User: The target is the (S)-ureidoglycine aminohydrolase cupin domain-containing protein from Gammaproteobacteria.

Target sequence: MGAKLLRISEGKGERDAGPVAPEKLLAGQPQQLTEHFFTNAKENFFCGIWSSDEGKWTLTYSEDEFCYIIDGEAVITDADGHSERVVAGDAFCIPAGFEGTWETVGTVKKFYAIYEE

Starting minibinder: MSVEERFAEQLREIADHSELPYIFRMRQYFREFREFYRKHGEEFRDDYEVYDEFIERVAKRVPKSKKSQKYFNMFRDYLRENVPEVVRSVR

Here is the predicted structure of the unmutated complex.
Amino acid sequence: MGAKLLRISEGKGERDAGPVAPEKLLAGQPQQLTEHFFTNAKENFFCGIWSSDEGKWTLTYSEDEFCYIIDGEAVITDADGHSERVVAGDAFCIPAGFEGTWETVGTVKKFYAIYEE
Amino acid sequence: MSVEERFAEQLREIADHSELPYIFRMRQYFREFREFYRKHGEEFRDDYEVYDEFIERVAKRVPKSKKSQKYFNMFRDYLRENVPEVVRSVR
């Protein structure tokens, strides 16, 4: 039978919650919640909802990630020190090879799609 | 705490932000092992033979990326150490 459309609806995904890895943490005691919805057959494409409360931590990406901010605010800073503030309605990509920091201001929630070669 | 919950805690201690979805992949592998054991456990005399066959099948579909292989190897080793507990939860 054919593949079916999968909605990404808050509260309907598989959930995992926990702190940021200690080696990455720069400020605060942020808690993350991942609500996972989709992994493709090749297991290299993932979609869901992610949120965190206030904190700052380092990012080191070997995957490409598309983000759409559902609610809240974050500041992402690259290795050259350039920062981007993102808020509800903003979309962006974090490409493989990105090194920098993520800072959640208050809280943030986003849709994500992650691709790994 | 279940075997898979303990494993997820270990992954969270080392995972980068972009690696959190691997936790769900690992949980799926545990669910698949339980189902495999339920269907095929009686076909083998040794629970570790069931484990070996299961791991061989999963290994064929794991992406060849360094991170996918890293997390699969961790799952493989952790399941191996915990076969008796996981099998008891199926029976």

Expert: However plausible they look, the structures and binding effects here are all computed, not measured.

User: Suppose the first round puts Y29A into the binder. Is that an upgrade?

Expert: No, a large predicted downgrade. Tyr29, on the binder's second helix, lies against target Glu43 and hydrogen-bonds to it. Alanine lacks the ring and hydroxyl, which may be why no reliable bound arrangement emerges. The starting design remains the parent, the best so far.

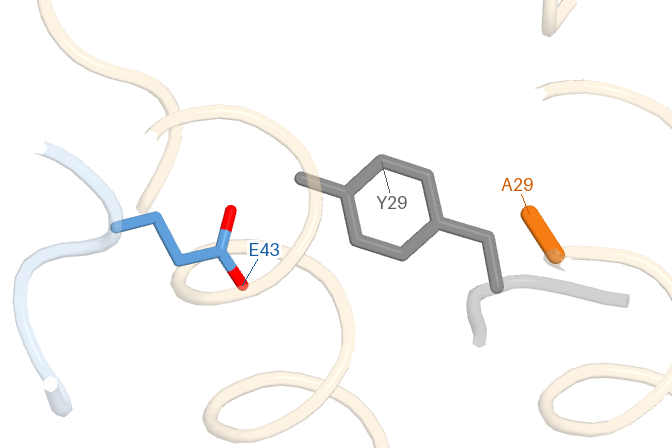
Y29A laid onto the parent's pose near target Glu43, with the old side chain gray, the new one orange and the target blue. Each close-up shows one of several predicted models, with close polar atoms joined by dashes; only those that persist from model to model count as bonds in the text.

User: Does H17Q strengthen binding?

Expert: Yes, predicted binding is stronger, and this becomes the parent. On helix 2, binder His17 touches target Trp50 and Leu59 and hydrogen-bonds to Lys110. Glutamine keeps the Trp50 contact and the bond but adds no partner, so the contacts leave the gain unexplained.

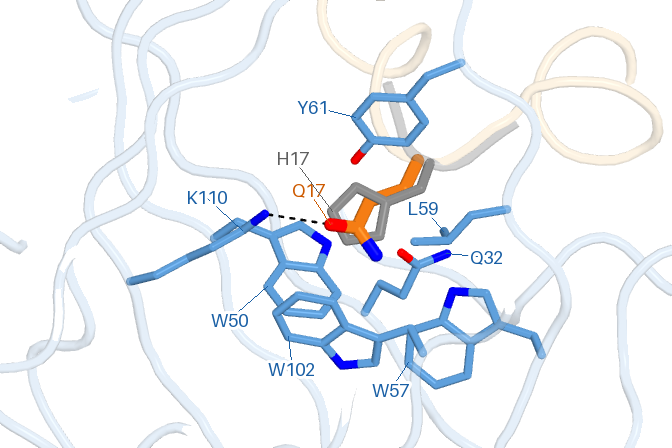
H17Q with target Trp50, Leu59 and Lys110.

User: Would you tag S18K as better, worse or a tie?

Expert: Far worse, by prediction. Binder Ser18, on helix 2, rests against target Tyr61 and hydrogen-bonds to Glu63. With lysine, the binder cannot be placed with confidence. Its charge should suit Glu63, so length may be the trouble. Ser18 stays.

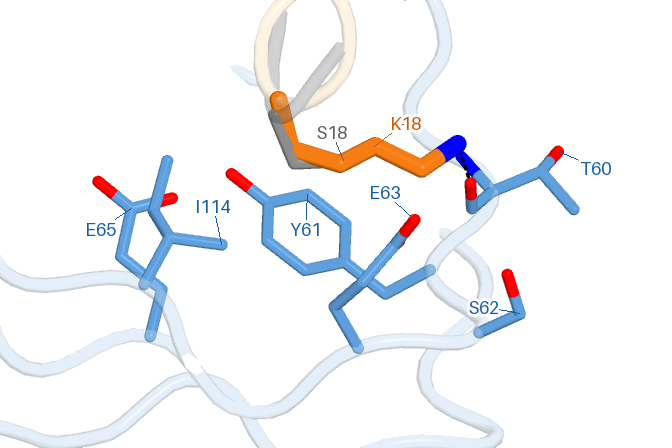
S18K with target Tyr61, Glu63 and Glu65.

User: Is Q17R a neutral change?

Expert: Yes, it is predicted to be about neutral, so the parent keeps Gln17. Arginine touches target Trp50 and Trp102, hydrogen-bonds to Tyr61 and forms a salt bridge with Glu65. However, glutamine's bond to target Lys110 gives way to neighbouring positive charges, which may cancel those gains.

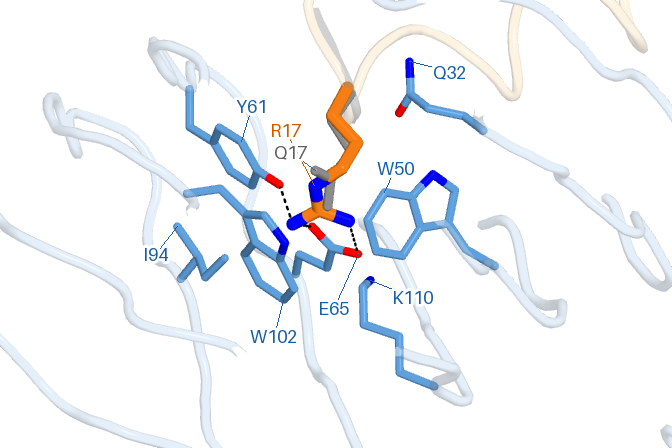
Q17R with target Trp50, Tyr61, Glu65, Trp102 and Lys110.

User: What does F24Y do to binding?

Expert: Nothing notable; modelled binding holds steady. Binder Phe24, on helix 2, covers target Glu14, Arg15, Asp16, Thr34 and His36. Tyrosine retains only Glu14 and His36, so broad coverage seems unnecessary and the hydroxyl brings no evident benefit. The parent stands.

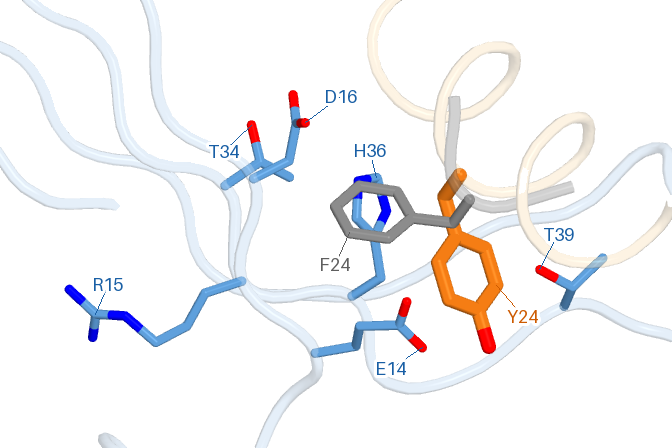
F24Y with target Glu14, Arg15, Asp16, Thr34 and His36.

User: What verdict would you give S18R?

Expert: Unfavourable; predicted binding falls sharply. Where serine fits against target Tyr61 and Glu63, arginine yields no dependable complex. As with lysine, a long side chain probably lacks room, and the parent keeps Ser18.

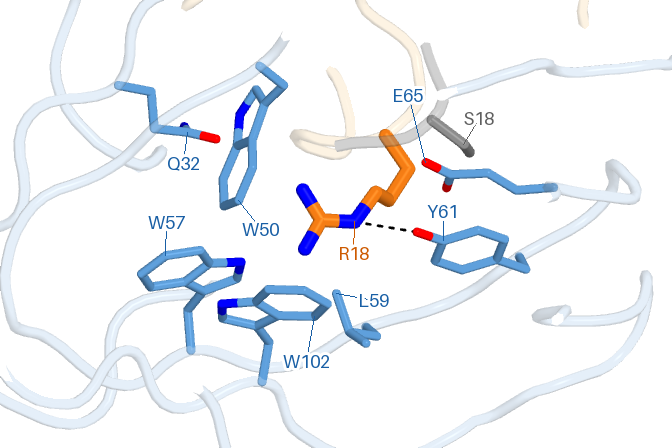
S18R with target Trp50, Tyr61 and Glu65.

User: Suppose S65N goes in. Would that be an upgrade?

Expert: No, more of a wash in the predictions, and it is not kept. Ser65, in a binder loop, hydrogen-bonds to target Glu116. Asparagine touches target Glu116 and Glu117 without that bond, and binder Ser68 also loses its bond to Glu116. Those bonds may contribute little, or the added contact may compensate.

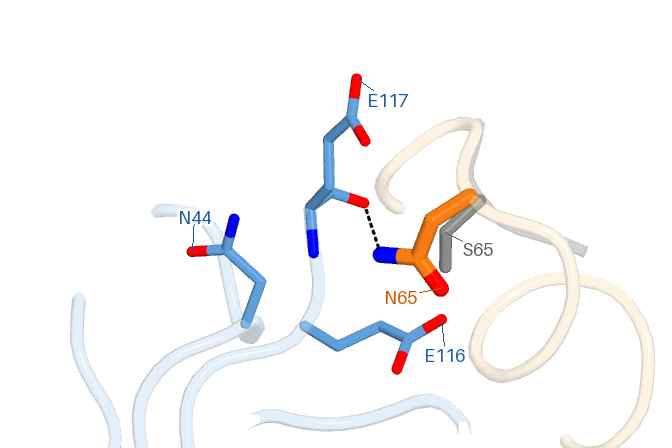
S65N with target Asn44, Glu116 and Glu117.

User: Does F24I/R25H/R57K strengthen binding?

Expert: Yes, computed binding improves, and all three edits enter the parent. On helix 2, binder Ile24 keeps phenylalanine's partners except target Arg15. Binder Arg25 has a salt bridge to target Glu43 and touches Phe46, whereas His25 hydrogen-bonds to Glu43 and touches Thr39. Binder position 57, on helix 3, makes no lasting contact either way. No single edit can take the credit.

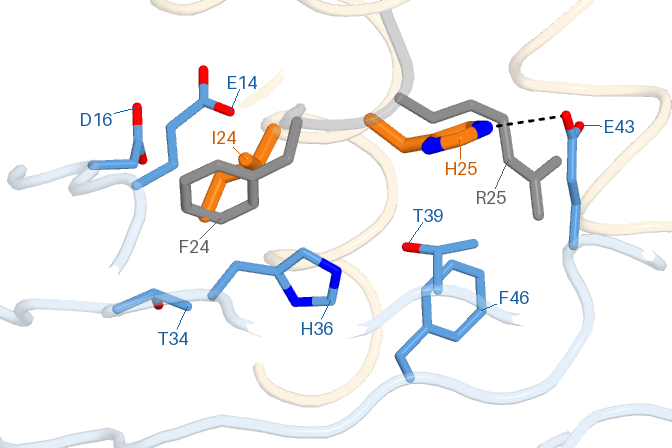
F24I/R25H with target Glu14, His36, Thr39, Glu43 and Phe46.

User: Better, worse or a tie for Q17F?

Expert: Worse, as modelled. Phenylalanine nestles among target Trp50, Leu59, Tyr61 and Trp102, but cannot make glutamine's hydrogen bond to Lys110. Since histidine also trails glutamine while arginine matches it, this site seems to prefer a flexible polar side chain to a ring. Binder Gln17 stays.

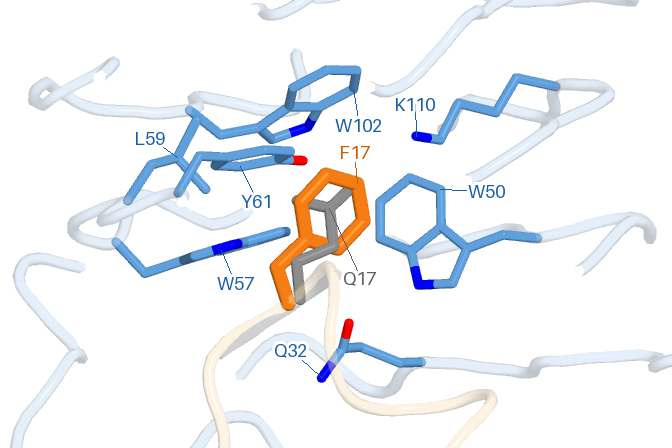
Q17F with target Trp50, Leu59, Tyr61, Trp102 and Lys110.

User: Is S68R neutral as far as binding goes?

Expert: No, it is predicted to be beneficial, and it joins the parent. Binder Ser68, on helix 4, only grazes target Glu43 and Glu116. Arginine reaches target Phe46 and forms a salt bridge with Glu116. Its length and positive charge probably suit this acidic patch.

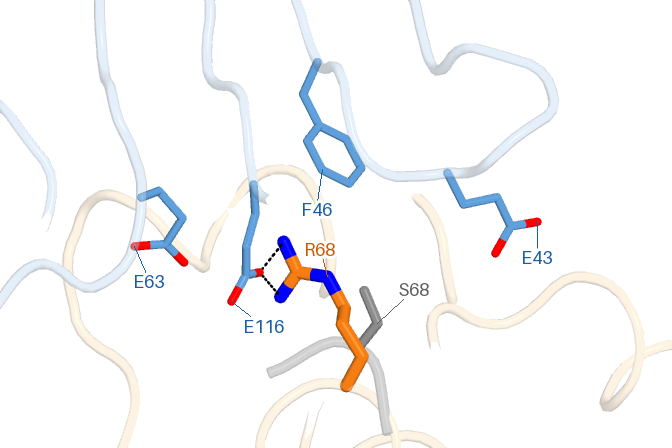
S68R with target Glu43, Phe46 and Glu116.

User: What does E19H/P63Y/R68F do to binding?

Expert: It greatly weakens predicted binding, so the parent stands. Binder Glu19, on helix 2, sits near the like-charged target Glu63; binder Pro63, in a loop, touches target Glu43; and binder Arg68 pairs with target Glu116. The variant has no trustworthy placement. Losing the salt bridge may matter, but this round cannot separate the edits.

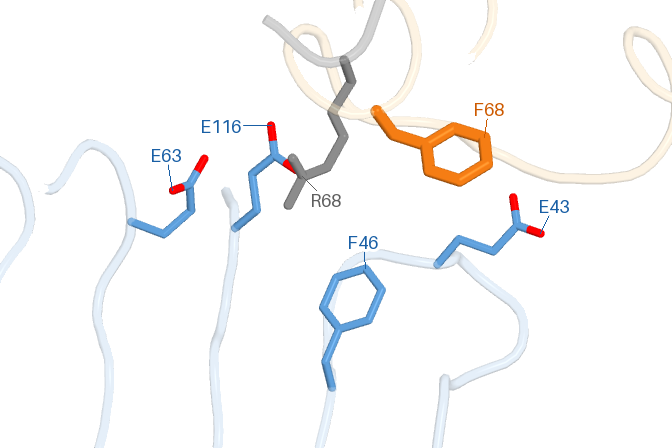
R68F with target Glu43, Phe46, Glu63 and Glu116.

User: What is your verdict on D16H?

Expert: Unfavourable; expected binding goes down. The binder's Asp16, in a loop, forms a salt bridge with target Lys24 and a hydrogen bond to the Thr60 backbone. Histidine still touches both but makes neither bond, and binder Gln17 loses its bond to target Lys110. The carboxylate appears useful, and the parent keeps it.

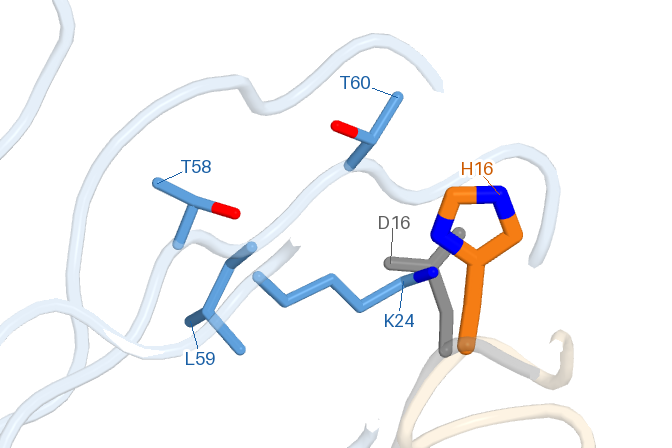
D16H with target Lys24 and Thr60.

User: Suppose someone swaps in S18E/Y29I/R31M. An upgrade?

Expert: No, a steep predicted downgrade, and none is kept. These helix 2 edits remove the binder side chains that hydrogen-bond to target Glu63 and Glu43, along with binder Arg31's salt bridge to target Glu14. No convincing complex results. Positions 18 and 29 are each sensitive alone, but the blame here cannot be divided.

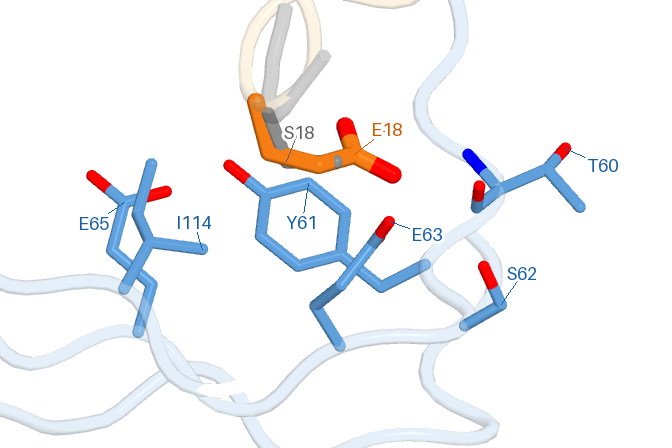
S18E with target Tyr61, Glu63 and Glu65.

User: Does P21V/I24P/Y29H strengthen binding?

Expert: No, modelled binding gets weaker, and the parent is unchanged. On helix 2, binder Val21 keeps proline's contacts with target His36, Phe46, Tyr112 and Ile114. Binder Pro24 loses target Asp16 and Thr34, and binder His29 has no steady hold on target Glu43. Either loss could contribute, as could strain from a new proline within the helix.

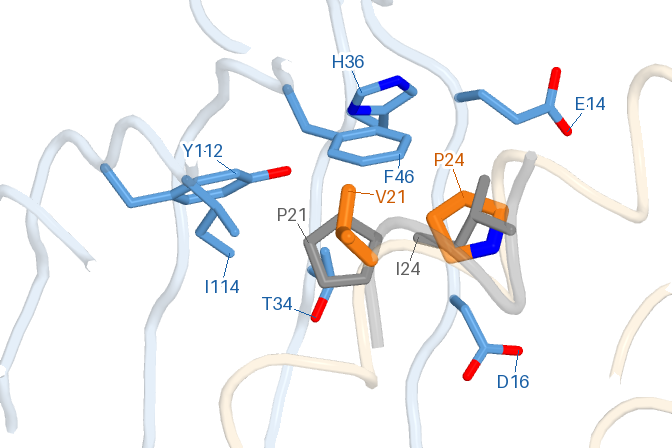
P21V/I24P with target Asp16, Thr34, His36, Phe46, Tyr112 and Ile114.

User: How would you tag R68Y: better, worse or a tie?

Expert: Worse, by a wide predicted margin. Tyrosine still meets target Phe46 but loses arginine's contact and salt bridge with Glu116. That suggests packing against the ring cannot substitute for charge pairing. Binder Arg68 stays.

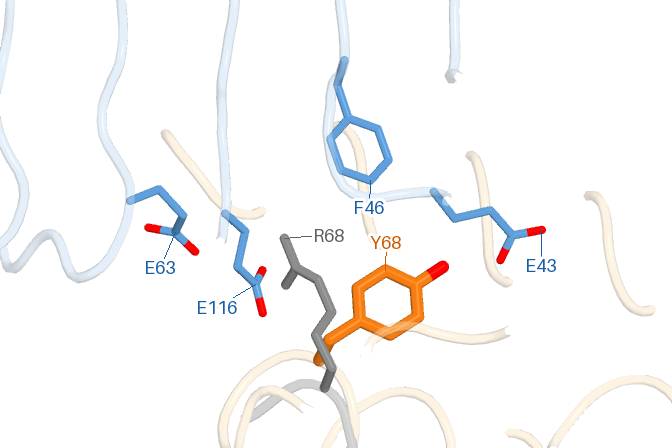
R68Y with target Glu43, Phe46 and Glu116.

User: Is H25L a neutral change?

Expert: No, it is computed to be beneficial and gives a new parent. Binder His25 hydrogen-bonds to target Thr39 and Glu43; leucine gives up those bonds and lies against Glu43 and Phe46. Binder Tyr22 also gains hydrogen bonds to target Glu63 and Glu116. Nonpolar packing, these new bonds or both may explain the gain.

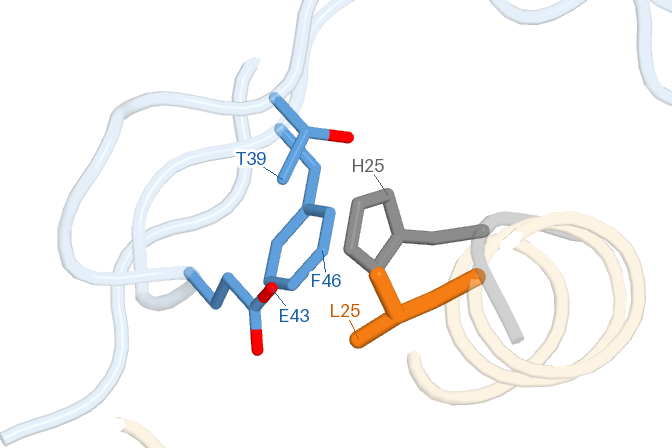
H25L with target Thr39, Glu43 and Phe46.

User: Which design is best overall?

Expert: The one carrying H17Q/F24I/R25L/R57K/S68R. It has a confidently modelled interface and is predicted to bind far better than the start.

Its sequence: MSVEERFAEQLREIADQSELPYIILMRQYFREFREFYRKHGEEFRDDYEVYDEFIEKVAKRVPKSKKRQKYFNMFRDYLRENVPEVVRSVR

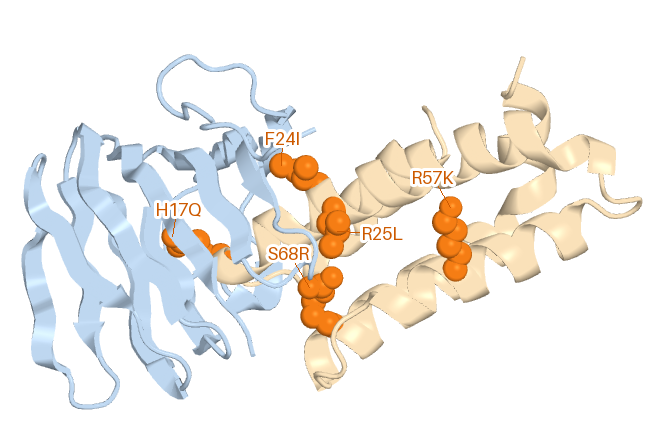
The whole final complex, with the target pale blue, the binder pale orange and side chains that differ from the start as orange spheres.

User: What does this target want from a binder?

Expert: The predictions favour an interface carried by helix 2, with a nonpolar centre. Binder Pro21 meets target Phe46, Tyr112 and Ile114, binder Leu25 also meets target Phe46, and binder Ile24 lies across target Thr34 and His36.

Around that centre, they favour matched polar groups: an acid at binder position 16 for target Lys24, glutamine at 17 for target Lys110, a small serine at 18 for target Glu63, and tyrosine at 29 for target Glu43. From helix 4, they favour arginine at 68, whose salt bridge shifts from target Glu116 to Glu43 in the best design.

On the binder, they argue against histidine at 16, rings at 17, long charged side chains at 18, trimming Tyr29 to alanine and trading Arg68 for an aromatic residue.